Scientist: How can a small helical protein hold on to a surface where aromatic side chains lie among lysines and arginines? It has to cover the rings while accommodating the charges. The target is a NUMOD4 domain-containing protein from Bacillaceae, or possibly one domain of it.

Target sequence: METLNTGNEMKEFWKVNEEWKDIRGYNGVYQVSNFGNVRSWFSGGRWKVLKQSKRDGFLYVTLSNNGWSKVFPVHRLVAEAFLPNEDETKNLIFHINGDRTNNCMLNLEWGKWHQGYQRFVELKSIIEKFTGYVNKDSQ

Starting minibinder, 78 residues: PSLKDLAKSLRELADYLFEHMEDNGDYYAQAVDALADLLENPPEGETADEIIDNHIEFMKSQGVDDYVIDKTREILNQ

A model of the two together, with the target as the first chain:
Amino acid sequence: METLNTGNEMKEFWKVNEEWKDIRGYNGVYQVSNFGNVRSWFSGGRWKVLKQSKRDGFLYVTLSNNGWSKVFPVHRLVAEAFLPNEDETKNLIFHINGDRTNNCMLNLEWGKWHQGYQRFVELKSIIEKFTGYVNKDSQ
Amino acid sequence: PSLKDLAKSLRELADYLFEHMEDNGDYYAQAVDALADLLENPPEGETADEIIDNHIEFMKSQGVDDYVIDKTREILNQ
């Protein structure tokens, strides 16, 4: 287990080489990295990293297959490619440090919807106590 | 409808999503199935209405497709 250090030693260790894996179903045309990047294979023999869209704090890419486009959350592409998941009841992905734009594999973990719900309700209760906010119970 | 009836209908929706939504079907199915579980085994101190409202809000916050949200509400409003 590494201790926290200032500066270069932590940077060097943290800068493990970027690893790329094929995104399933796209015949090698698209890849996702362990750092959370997504790239497309251009005709002419080069990779180009795709720009990502932000929605509700999450980052997304649009991938094309046979003339159809589909939007994917980047955290799901990373988790499915790099994080082993032996528990089929875990299909929610948590951002460990709460930063939804940090899709490095080390910031992602598989979890259950029930766990996420409990955390959501607890946070909501804390916020309501601090703001004095009372939800209306009628429509 | 009883909470057991609502949970049964939600599990049927979850099964439908798993079987027919190739992309993210398993993700949405587990989200809906978790709501059914919560209604059948409510956490201490939570009412069914609170569970429904909170879980739908949570699903929205996790980027669950509006189609799934709308179908879930249709079941819960029947």

Colleague: Its second and third helices face the target. Every structure and binding outcome here is computed, not measured. Each variant is compared with the parent, the best design up to that point.

Scientist: What does the binder mutation F58S do?

Colleague: It is strongly disfavored by the calculation. F58, on the third helix, rests against the target's L92, W113, G116, Y117 and F120. Serine is small and polar, so it probably leaves that hydrophobic patch uncovered. The variant has no reliable placement on the target.

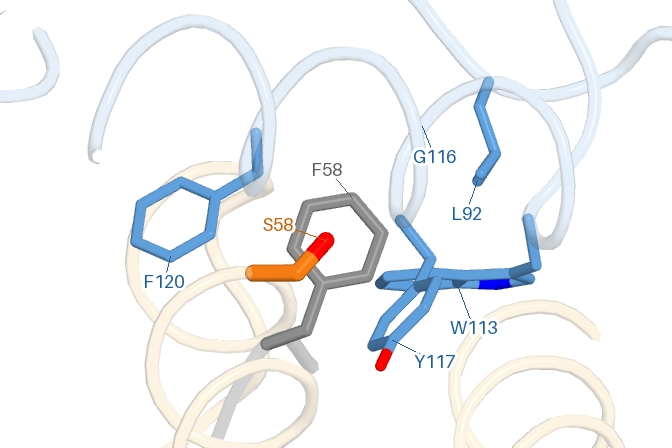
F58S beside the target's L92, W113, G116, Y117 and F120, with the old side chain gray, the new one orange and target residues blue. Throughout, dashed lines are the polar contacts of just the one model drawn; the text counts only contacts that most of the models share.

Scientist: And Y27Q?

Colleague: The modelled interface deteriorates. Y27, on the second helix, lies against the target's R76, N91, L92 and W113. Glutamine lacks the broad ring that can meet both polar and nonpolar neighbors, which may be why the docking becomes uncertain.

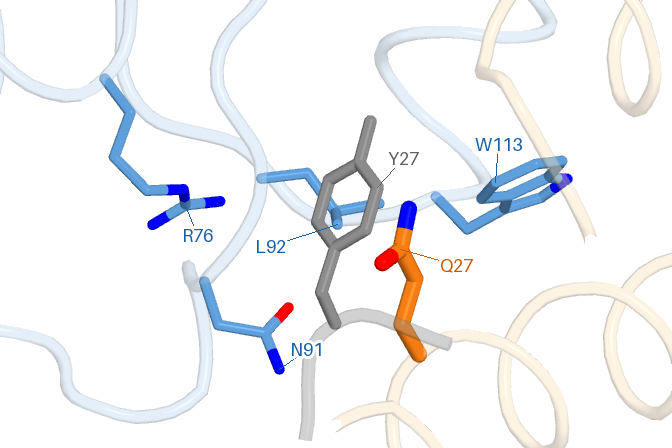
Y27Q with the target's R76, N91, L92 and W113.

Scientist: How does F58V fare?

Colleague: It is disfavored, though less severely than serine, and again the placement is unreliable. Valine is hydrophobic but presumably too short to span the patch from the target's L92 to F120.

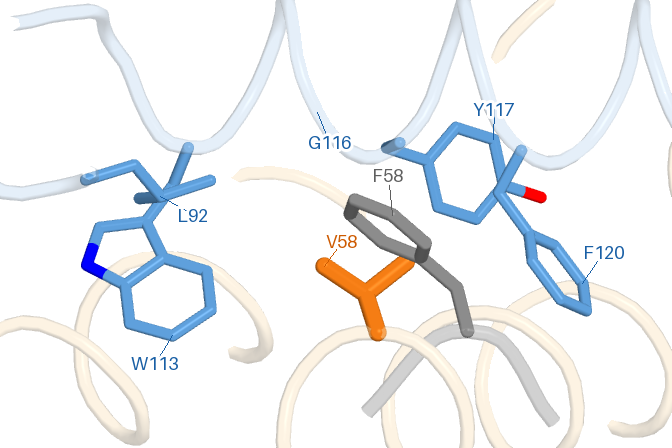
F58V among the target's L92, W113, G116, Y117 and F120.

Scientist: What about E46Y?

Colleague: The calculation disfavors it. E46, in the loop before the third helix, touches the target's Y117 and hydrogen-bonds to it. A bulky phenol may not reproduce the carboxylate's bond, although the complex is too uncertain to tell.

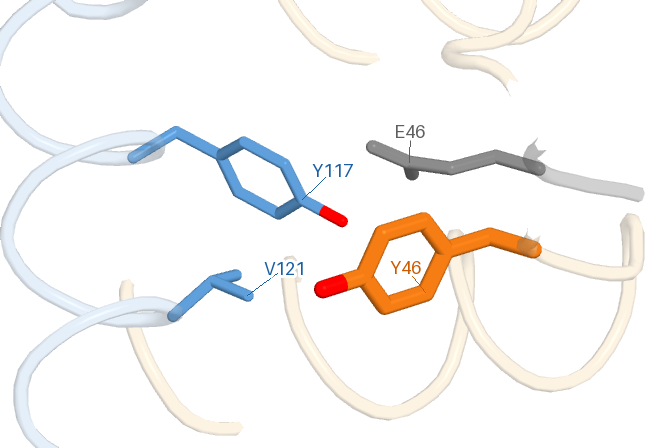
E46Y near the target's Y117 and V121.

Scientist: And I51W?

Colleague: The modelled interface gets worse. I51, on the third helix, only grazes the target's Y117. Tryptophan yields no dependable arrangement, and so faint an original contact does not explain why.

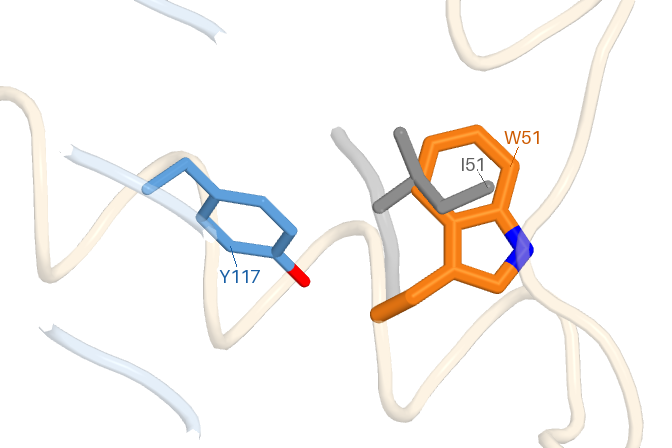
I51W next to the target's Y117.

Scientist: What happens with E57K?

Colleague: The prediction is essentially unchanged, so the parent stays. E57 leans on the target's F120 and forms a salt bridge with K124. Lysine keeps the F120 contact while putting a positive charge near K124. That suggests the packing matters more than the ion pair.

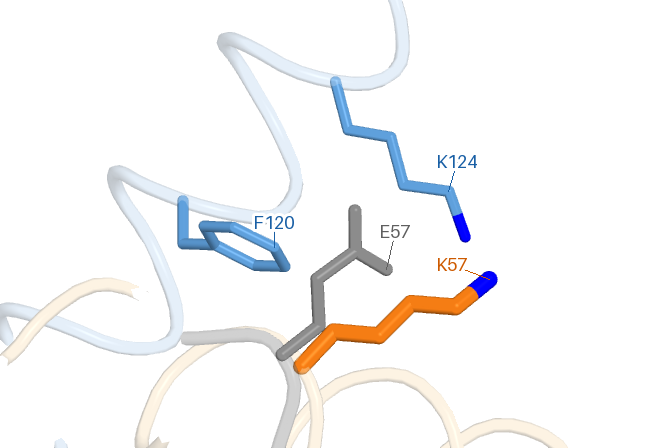
E57K with the target's F120 and K124.

Scientist: What about Y27H?

Colleague: Here the modelled interface deteriorates sharply, and no trustworthy pose emerges. Histidine is aromatic, but smaller and more polar than tyrosine. Like glutamine, it probably cannot cover the surface between the target's R76 and W113.

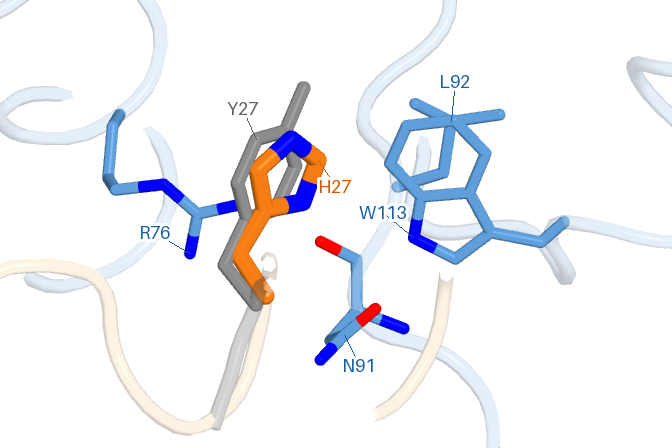
Y27H laid onto the parent's pose, with the target's R76, N91, L92 and W113.

Scientist: How about E50D/I51L/F58W together?

Colleague: The combination is heavily disfavored, with no convincing docking. E50 and I51 only brush the target's Y117, whereas F58 is extensively packed. Tryptophan could be too large for that space, but the mutations are not separated, so none can take the blame.

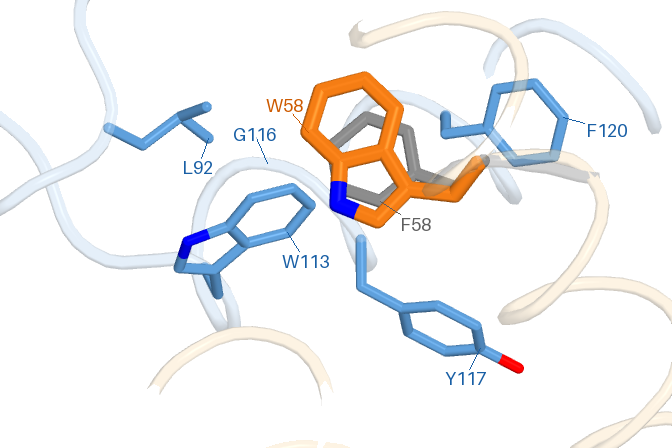
F58W laid onto the parent's pose, with the target's L92, W113, G116, Y117 and F120.

Scientist: And L38V/H55F/F58A?

Colleague: A large deterioration of the modelled interface follows, leaving the pose unresolved. In the parent, L38 on the second helix meets the target's H114 and Y117, and H55 on the third also meets Y117. Losing the F58 ring fits the serine and valine results, but the other mutations may contribute.

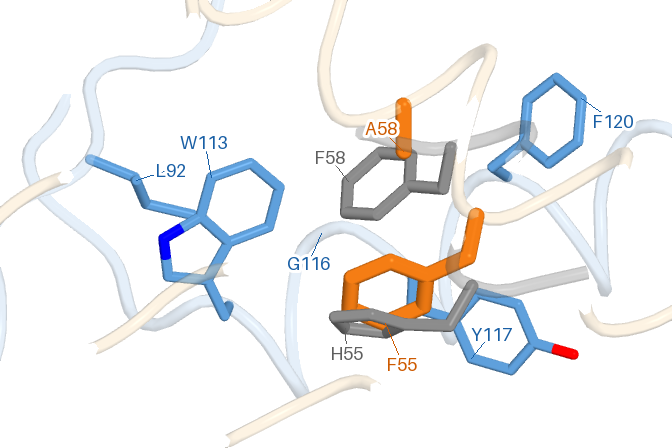
F58A and H55F with the target's L92, W113, G116, Y117 and F120.

Scientist: What does S61D do?

Colleague: It is favored by the calculation and becomes the parent. S61, on the third helix, makes only glancing contact with the target's F58, R100 and F120. Aspartate forms a salt bridge with R100 and packs against F120, while the binder's Q30 gains a hydrogen bond to the target's N91. Pairing with the arginine plausibly helps in this background.

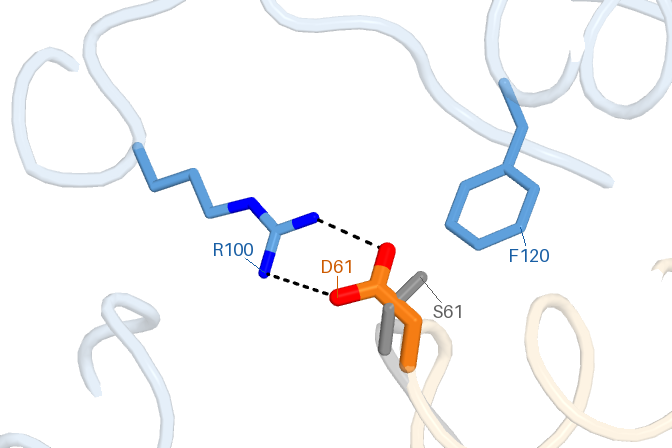
S61D with the target's R100 and F120.

Scientist: Then Q62E?

Colleague: The modelled interface deteriorates. At this end of the third helix, glutamine and glutamate both lie against the target's L92 and W113, but the binder's D26 loses its backbone hydrogen bond to the target's N91. That loss, or a new charge beside hydrophobic groups, might be the cost in this parent.

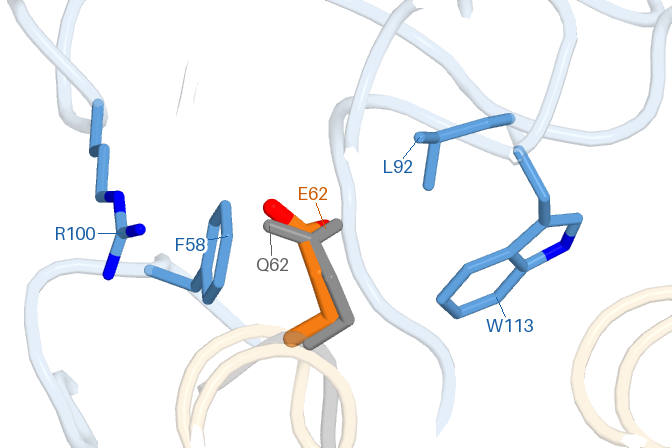
Q62E with the target's F58, L92, R100 and W113.

Scientist: What about A34E/I51K/H55T?

Colleague: The calculation strongly disfavors it and finds no reliable complex. A34, on the second helix, skims the target's W113 and H114, while I51 and H55 lie by Y117. Adding charges near these rings and removing the histidine could each hurt, and their effects cannot be separated.

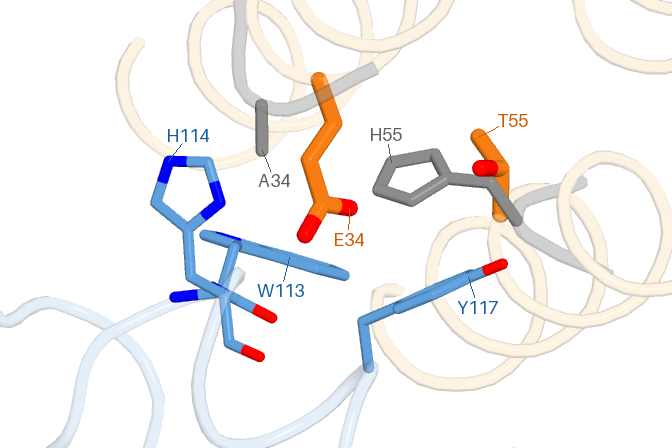
A34E and H55T laid onto the parent's pose, with the target's W113, H114 and Y117.

Scientist: And H55Y?

Colleague: The modelled interface improves greatly, and this is the new parent. Tyrosine packs against the target's Y117 just as histidine does, and the binder's F58 even loses contact with the target's L92. The larger ring may cover Y117 better, but the contacts alone do not account for such a gain.

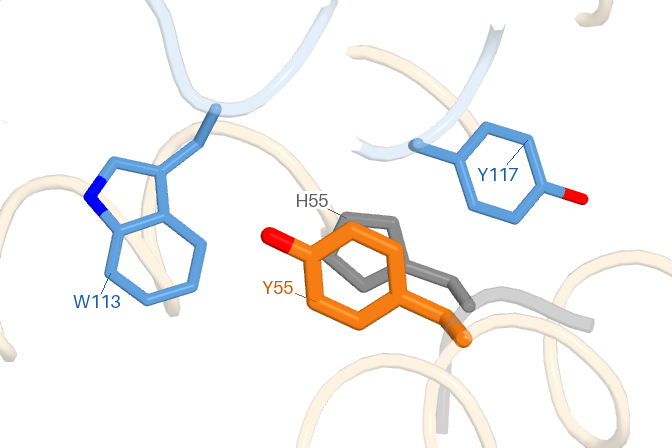
H55Y with the target's W113 and Y117.

Scientist: How does N24D/D33N/Q62E fare?

Colleague: It is favored, and all three mutations carry forward. N24, early in the second helix, hardly reaches the target's K70 and R76. D24 forms a salt bridge with K70, taking over from the binder's D23. Position 33 has no steady target contact either way. In this parent Q62 touches the target's W113, and E62 adds L92. Since Q62E alone is disfavored in the earlier parent, either its companions compensate or the changed background suits it.

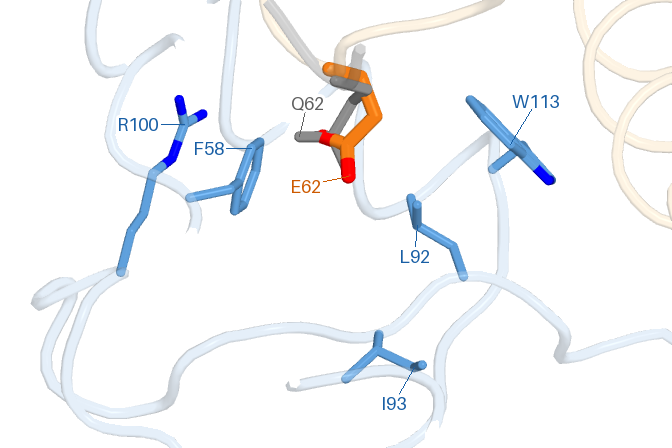
Q62E with the target's F58, L92, I93, R100 and W113.

Scientist: What about D24H?

Colleague: That mutation is disfavored by the calculation. Histidine gives up the salt bridge to the target's K70 and finds no lasting partner. The binder's D23 resumes the pairing, yet the variant still falls behind, which suggests that an acid at 24 is useful here.

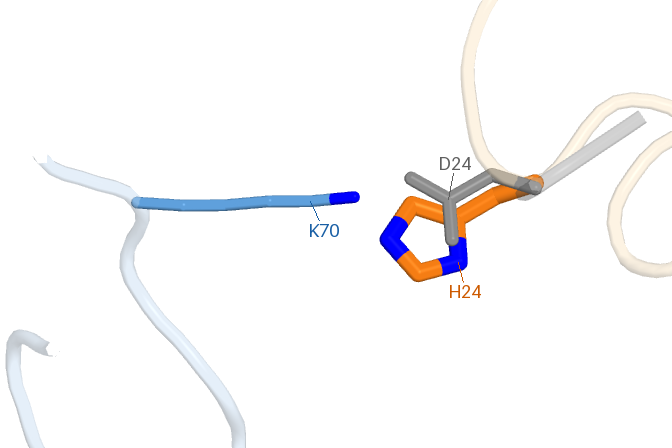
D24H near the target's K70.

Scientist: And Q30F?

Colleague: The modelled interface deteriorates badly, and the placement becomes uncertain. Q30, on the second helix, hydrogen-bonds to the backbone of the target's E88 and rests on T89 and N91. Phenylalanine cannot make that bond and probably fits poorly against this polar loop.

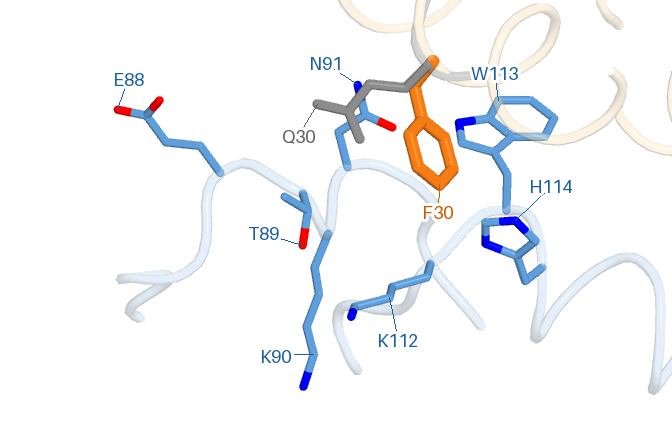
Q30F laid onto the parent's pose, with the target's E88, T89, K90, N91 and W113.

Scientist: What does D61S do?

Colleague: The calculation shows little difference, and D61 is retained. Serine keeps a backbone hydrogen bond to the target's R100 but loses the salt bridge and the F120 contact. The binder's E62 now pairs with R100, which may explain why aspartate is dispensable here although it helps earlier. The binder's D26 also gains a hydrogen bond to the target's N91, and D23 replaces D24 at K70.

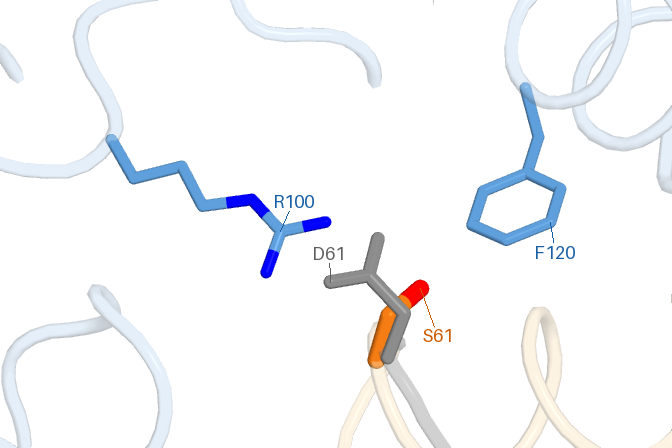
D61S with the target's R100 and F120.

Scientist: Which design comes out best overall?

Colleague: The one carrying N24D/D33N/H55Y/S61D/Q62E. The calculation strongly favors it over the start and predicts its interface confidently.

Final sequence: PSLKDLAKSLRELADYLFEHMEDDGDYYAQAVNALADLLENPPEGETADEIIDNYIEFMKDEGVDDYVIDKTREILNQ

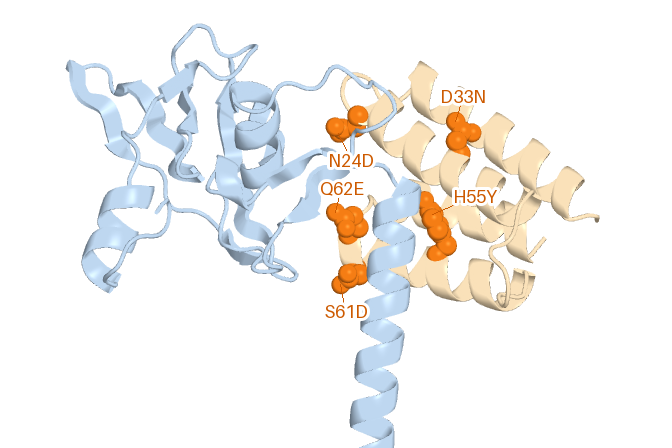
The whole final complex, with the target pale blue, the binder pale orange and side chains that differ from the start as orange spheres.

Scientist: So what does this target want from a binder?

Colleague: The predictions favor well-fitted aromatic rings on the binder: F58 over the target's W113, G116, Y117 and F120, Y55 against Y117, and Y27 among R76, N91, L92 and W113. Around them, they favor polar partners, with the binder's Q30 at the target's E88 backbone and E46 at Y117. Acids suit binder position 24, facing the target's K70, and 61 or 62, facing R100, while the charge at 57 matters little. They disfavor smaller side chains at 27 or 58, and the bulky aromatics tried at 30, 46 and 51.